# Side-chain changes in a minibinder against toxin ParE1

The target was the toxin ParE1 from Rhodospirillales, possibly a single domain of it. Its binding site combined helices, strand residues and a loop.

Target sequence: MTAYRVTEAAKRDFRAVLKETKEYFGSRQREIYKRLIAKGVEMVAEAPGRGGSWDRGSILPGLRAFHLENAAGKRGAAAHTLYYGMERMPDGSPRVVILRLLHESMESRLHLARSNVREPSPTPPEPDDAPPADD

Starting binder, 72 residues: SAEEIRAEMRELRRGFRVRRRLIIEKYARLARAAGSGERLRDVHMEKGDAMARLKSWFRFFMMAARERLAAE

Computed backbone of the complex, before any changes:
Amino acid sequence: MTAYRVTEAAKRDFRAVLKETKEYFGSRQREIYKRLIAKGVEMVAEAPGRGGSWDRGSILPGLRAFHLENAAGKRGAAAHTLYYGMERMPDGSPRVVILRLLHESMESRLHLARSNVREPSPTPPEPDDAPPADD
Amino acid sequence: SAEEIRAEMRELRRGFRVRRRLIIEKYARLARAAGSGERLRDVHMEKGDAMARLKSWFRFFMMAARERLAAE
């Protein structure tokens, strides 16, 4: 059994990506892409340093990336990258933490907002919904 | 069934064409609003990203459908 945690930011990313998939291609394709995301998460949780992942420590110490094409098994078959790292549980054991699911082009635009914070500060990180939602 | 999978593939192609048109129209509107300079370059880059994302999703879904059809 491989423990992992999904941050609130990553959950919002998952929902936004799946909403867009459904809007573009319908509910069946949304479910297929949802399974691809789940497969990618399980792959990095099982082996955080696995082949097809790489170090992004220059962006954030401890950060790693895994492009979902490596879960799909075909180059160019997906355009999203999982960003994850490791955290220590209160008992000292390590756990994978899933931080973001971003399109390849979003990486540089989001890193400018993260200086001086342990987690992303209140940035507009929600992909399609960025209001300071009073509702 | 093979017919259901072929119907799914037809819908994937239609969805791709509809979304490609919507992306083109959206970014044409944004380019007109941006005018020139750095903002216009950003609009072109964002359009390219949106098109790349659409193409990647379409390729993945068609691959999955073709594999299922071949297994019929």

On the target, V17, T21, Y24, F25, I32, Y33 and L36 formed a largely hydrophobic helical surface. Around it lay charged E20, R28 and R109, the strand histidines H80 and H103, and the loop from K74 to A79. The binder faced this site with two helices.

All structures and binding effects here were model predictions, and experiments might show something different. Each design was made from, and compared with, the best one so far, called the reference.

## F61V

With F61V, predicted binding dropped sharply. On binder helix 2, F61 had nestled among target T21, F25, Q29, I32 and Y33. The variant could not be placed reliably, but a short, branched valine probably left much of that pocket empty.

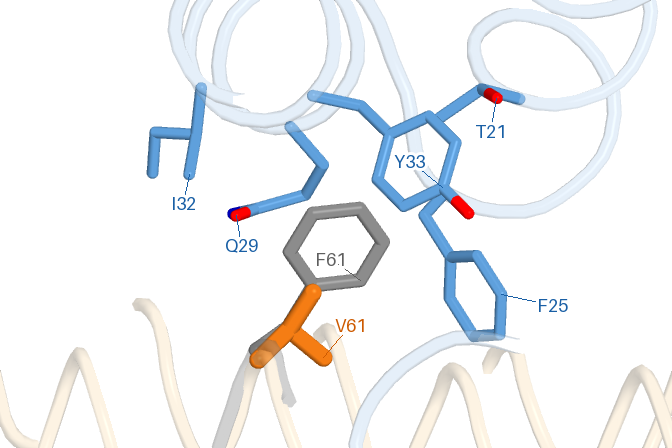
F61V laid onto the reference pose, with the old side chain gray, the new one orange, and target T21, F25, Q29, I32 and Y33 blue. These views use one predicted model apiece and draw its polar contacts as dashes; only those that persist from model to model count as bonds in the text.

## W57S

W57S was predicted to reduce affinity greatly. The tryptophan, on binder helix 2, had spread across target V17, E20, T21, Y24, F25, Y33 and H80. No dependable complex emerged, and small, polar serine presumably could not cover this surface.

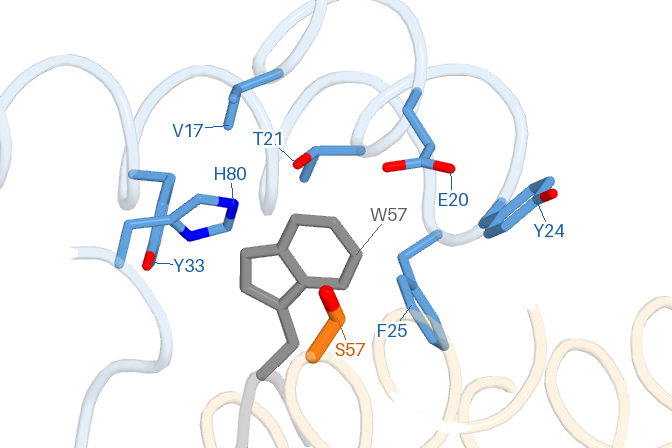
W57S with target V17, E20, T21, Y24, F25, Y33 and H80.

## F61Y

Per the model, F61Y probably impaired recognition severely. The pose was uncertain, but tyrosine adds only a hydroxyl, suggesting that the pocket around target F25, I32 and Y33 lacked room or a hydrogen-bond partner for it.

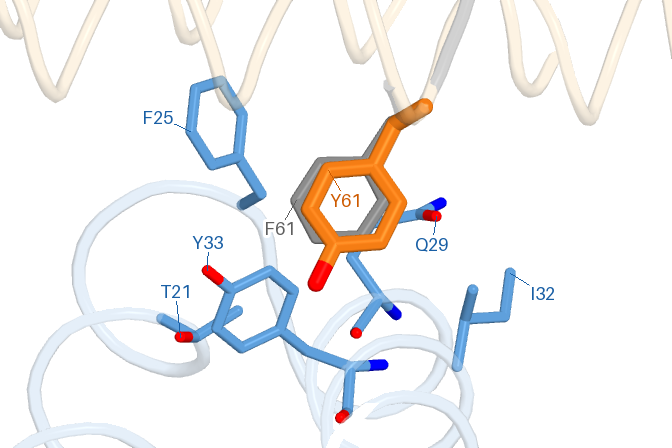
F61Y laid onto the reference pose, among target T21, F25, Q29, I32 and Y33.

## E8I, F60Y and F61V

With E8I, F60Y and F61V together, modelled binding appeared greatly diminished. Binder E8, on helix 1, had made a salt bridge to target R28 and a hydrogen bond to Q29, neither possible for isoleucine. Binder F60 had rested against target I32, Y33, L36, A72 and A77. The new contacts were unresolved, and F61V alone could have explained the loss.

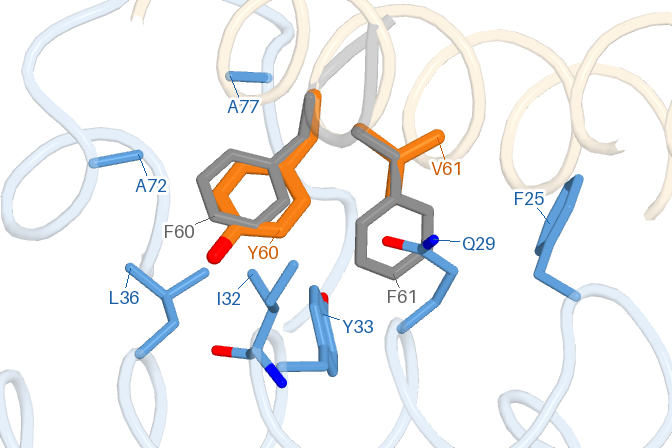
F60Y and F61V laid onto the reference pose, near target F25, I32, Y33 and L36.

## D49H

D49H was tried, and predicted binding dropped. On binder helix 2, D49 had hydrogen-bonded to target S105 and formed a salt bridge with R109. Mostly neutral histidine probably gave up that charge pairing, although its placement was unclear.

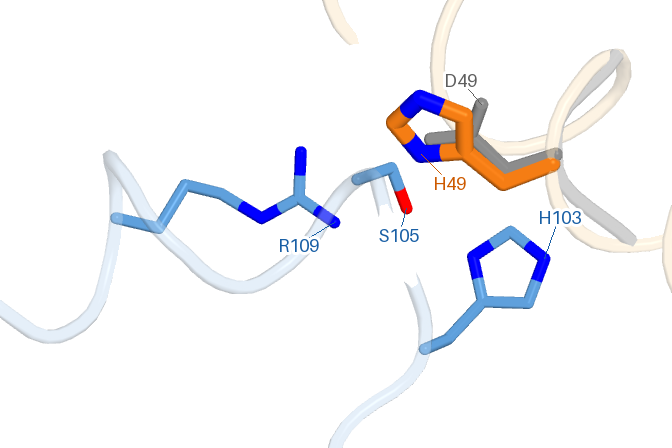
D49H laid onto the reference pose, beside target H103, S105 and R109.

## E8Q, F61S and M63E

E8Q, F61S and M63E were predicted to reduce affinity greatly. Glutamine removed the charge facing target R28, serine removed the pocket-filling ring, and glutamate replaced a methionine that had leaned on target K74. Without a trustworthy pose or separate variants, their effects could not be untangled.

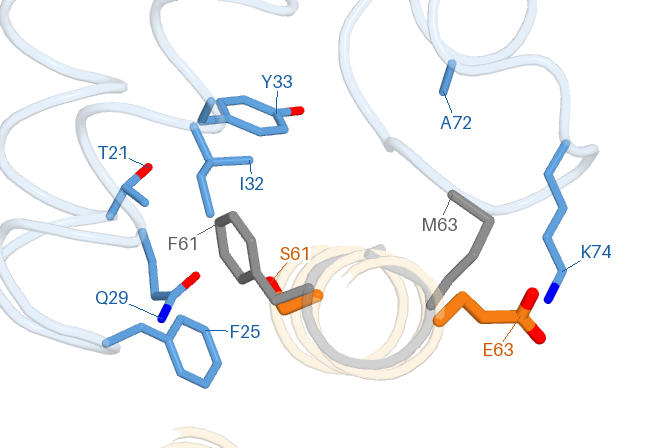
F61S and M63E laid onto the reference pose, near target F25, I32, Y33 and K74.

## R53S

According to the model, R53S probably weakened recognition severely. On binder helix 2, R53 had formed a salt bridge with target E20 and lain against H103. The variant found no convincing pose, plausibly because serine had neither the charge nor the reach.

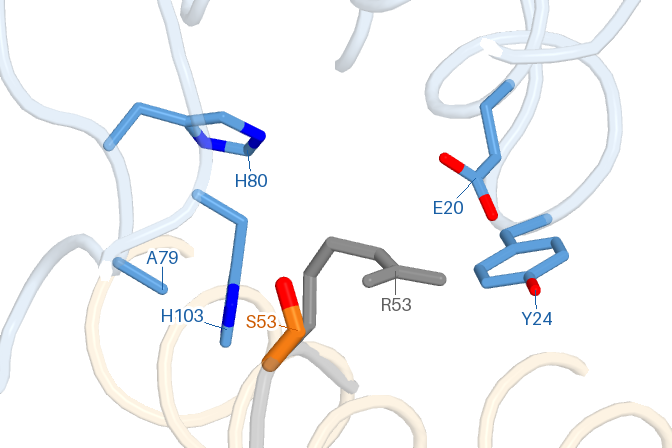
R53S laid onto the reference pose, with target E20, Y24, A79, H80 and H103.

## D49S, S56Y and F61W

In the presence of D49S, S56Y and F61W, computed binding appeared much weaker. The binder lost its charge opposite target R109, while larger rings replaced S56, beside target A79, and the already enclosed F61. Crowding was plausible, but the complex was too uncertain to show it.

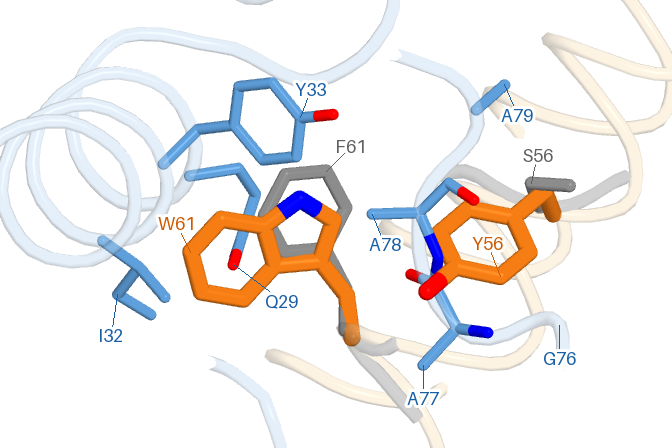
F61W and S56Y laid onto the reference pose, near target I32, Y33 and G76 to A79.

## M45G

With M45G, predicted binding fell steeply. Binder M45 had only grazed target R109, so its contacts did not explain the loss, and the variant's pose was unreliable. Flexible glycine may have destabilized helix 2.

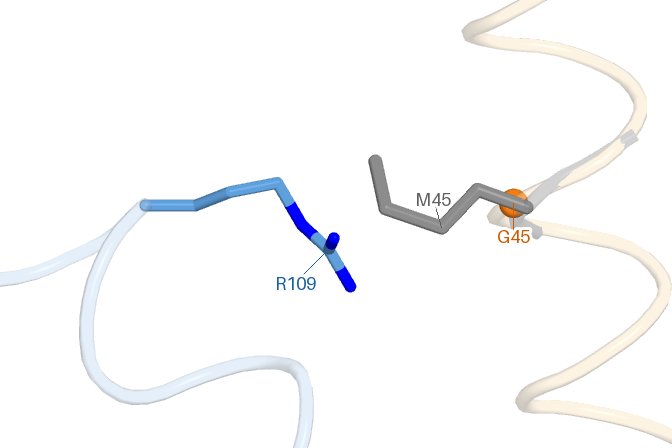
M45G laid onto the reference pose, beside target R109.

## D49Q, R53L and S56W

D49Q, R53L and S56W were predicted to lower affinity substantially. They removed the binder's charged partners for target R109 and E20 and put a bulky ring beside the target loop. No clear pose emerged, and any of the changes could have contributed.

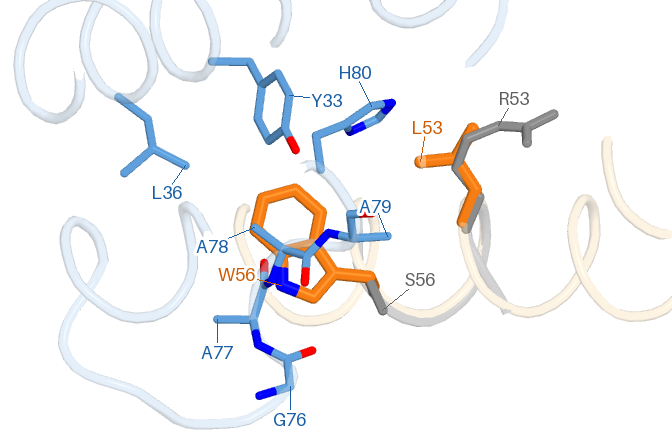
S56W and R53L laid onto the reference pose, near target Y33, L36 and G76 to H80.

## W57V

Per the model, W57V probably impaired recognition severely. Although hydrophobic, valine is short and favors helices poorly, and it may not have reached target F25 and Y33 as tryptophan had. Its own contacts could not be established.

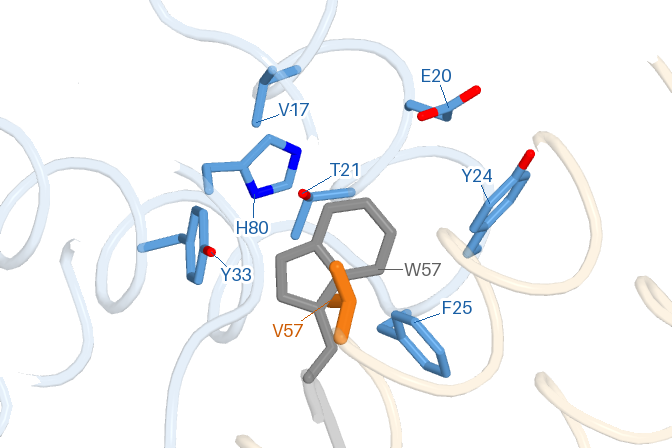
W57V with target V17, E20, T21, Y24, F25, Y33 and H80.

## D49Y, S56Y and F60W

With D49Y, S56Y and F60W, modelled binding appeared greatly diminished. All enlarged side chains on binder helix 2, and D49Y also removed the charge paired with target R109. The bulk may have crowded the interface, but the arrangement remained undetermined.

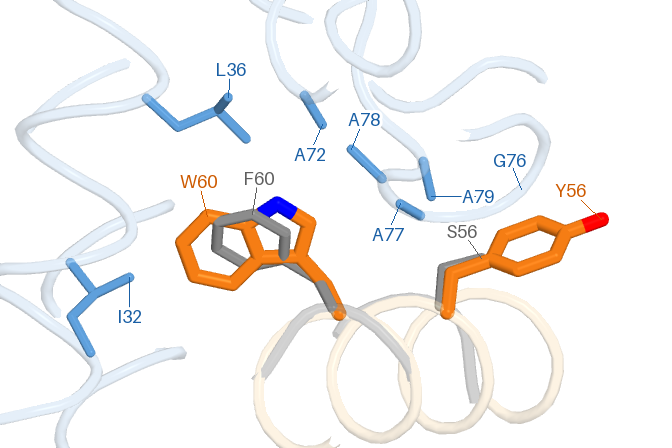
F60W and S56Y laid onto the reference pose, near target I32, L36, A72 and G76 to A79.

## F16R

F16R was tried, and predicted binding dropped sharply. On binder helix 1, F16 had merely brushed target F25, too little to explain the result. The variant had no settled pose; arginine may have disturbed the binder's own packing or brought charge into hydrophobic surroundings.

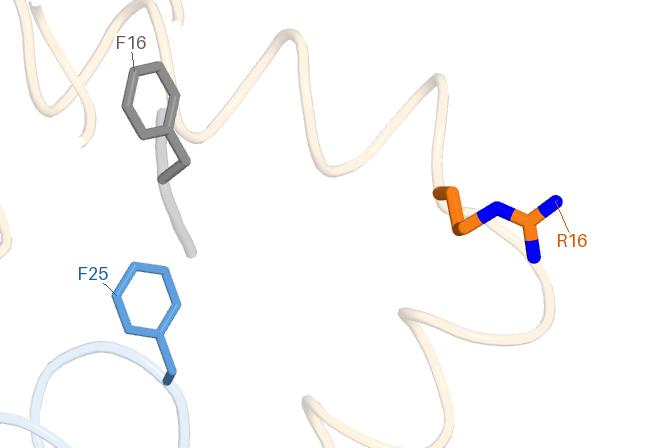
F16R laid onto the reference pose, beside target F25.

## L12F, R19Y and F60L

L12F, R19Y and F60L were predicted to reduce affinity. Binder L12 had touched target F25 and Q29, while binder R19 had lain against target Y24 and hydrogen-bonded to the E23 backbone. F60L removed the ring facing target Y33 and L36. The new contacts were uncertain, and no single change could be blamed.

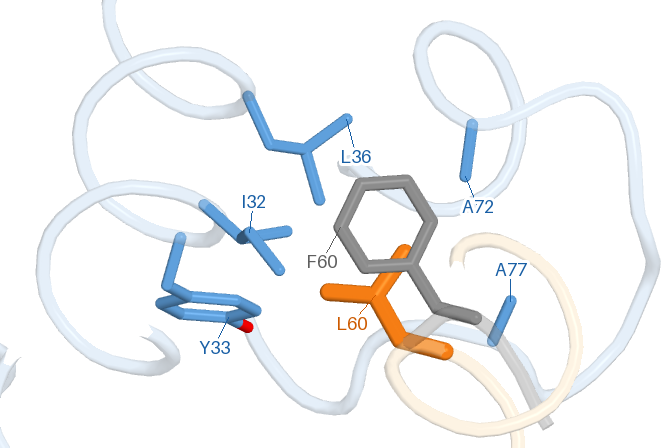
F60L with target I32, Y33, L36, A72 and A77.

## F58G

In the model, F58G probably weakened recognition greatly. Binder F58 had pressed against target F25. Glycine removed that side chain and may also have loosened helix 2, though no reliable complex was available to inspect. The starting binder remained the reference.

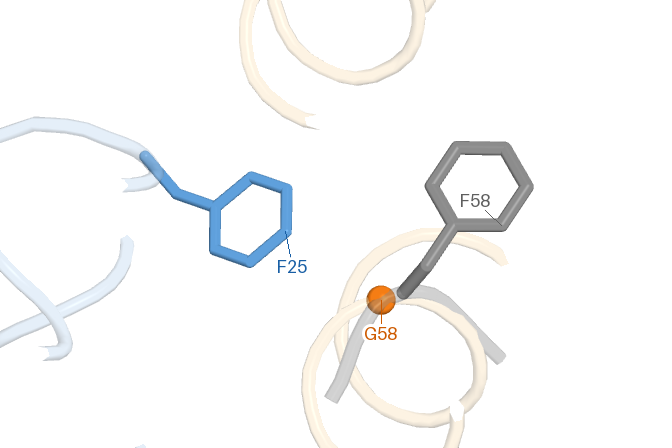
F58G laid onto the reference pose, beside target F25.

## R19N

In the presence of R19N, predicted binding appeared greatly enhanced. Like arginine, the asparagine on helix 1 lay against target Y24, but its hydrogen bond went to the backbone of Y24 instead of E23. Elsewhere, binder S56 gained a hydrogen bond to target H103 and binder E67 a salt bridge with target K74, while binder D49 lost its hydrogen bond to target S105.

A short amide gives up less freedom on binding than a long arginine, and it may have let the whole binder settle more favorably. This design became the reference, carrying N19 forward.

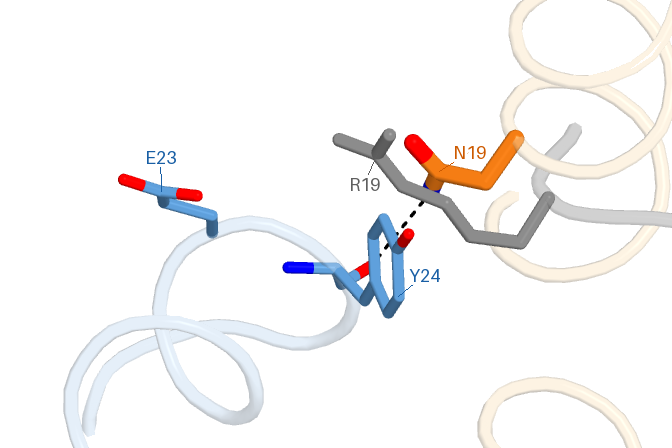
R19N with target E23 and Y24.

## W57L

W57L, compared with the new reference, was predicted to leave affinity about the same. Leucine kept contact with target F25 and Y33 but gave up tryptophan's wider packing and the hydrogen bond it made to T21 in this reference. Meanwhile, binder S56 gained contact with target A79, and binder R59 a salt bridge with target E104.

Leucine reaches farther than serine or valine and may have kept the essential packing, with the new contacts compensating. However, those smaller residues had been tested without N19, so the comparison was imperfect. The reference kept W57.

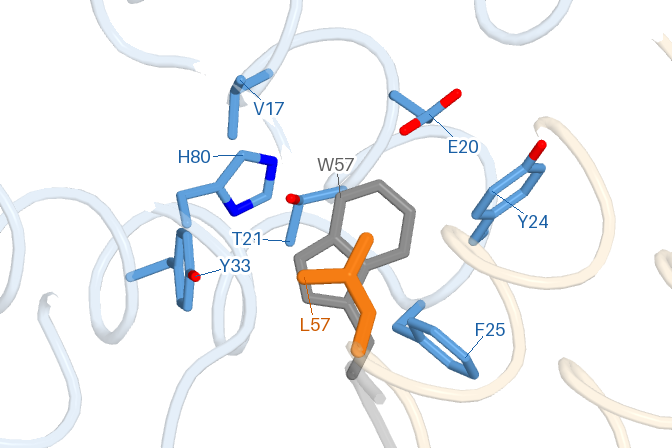
W57L with target V17, E20, T21, Y24, F25, Y33 and H80.

## E11R, F60Y and A64L

Per the model, E11R, F60Y and A64L together probably enhanced recognition. Binder Y60 kept phenylalanine's contacts with target Y33, L36, A77 and A78 but lost I32. Binder L64 lightly touched target I32 and K74, where alanine had made no lasting contact. Position 11 had no stable target partner before or after, and binder E8 gained packing against target R28.

These modest shifts did not clearly explain the gain, and no single change could take the credit. All three were kept.

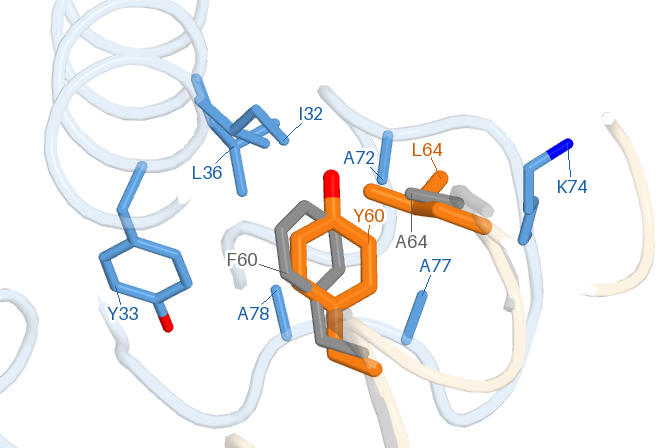
F60Y and A64L with target I32, Y33, L36, A72, K74, A77 and A78.

## What the predictions favored against ParE1

The best design combined E11R, R19N, F60Y and A64L. It was predicted to bind far better than the start, with a confidently modelled interface.

Final sequence: SAEEIRAEMRRLRRGFRVNRRLIIEKYARLARAAGSGERLRDVHMEKGDAMARLKSWFRYFMMLARERLAAE

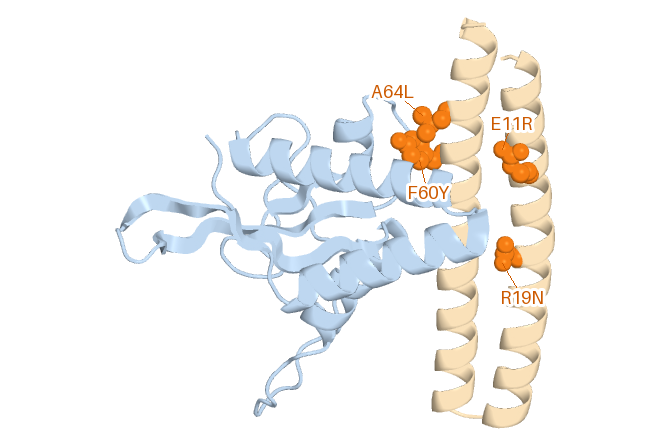
The final complex, with the target pale blue, the binder pale orange, and side chains that differ from the start as orange spheres.

The predictions favored a hydrophobic face on binder helix 2 covering target Y24, F25, I32 and Y33. Binder position 61 preferred phenylalanine to either valine or tyrosine. Position 57 suited a sizeable hydrophobic residue, tryptophan or, at least alongside N19, leucine. Binder L12, L54 and F58 completed the packing around target F25, and position 60 accepted tyrosine in the company of R11 and L64.

Around this core, the favored binder had asparagine at 19 to meet the target backbone, along with complementary charges: binder D49, R53, E8 and E67 opposite target R109, E20, R28 and K74, respectively. Only the first two pairings were probed by single changes. A small serine at 56 hydrogen-bonded to target H103, and large rings there appeared only in combinations that fared poorly.

The predictions argued against serine or valine at binder position 57, removing the charges at 49 or 53, arginine at 16, and glycine at 45 or 58, even where the original side chain had scarcely met the target.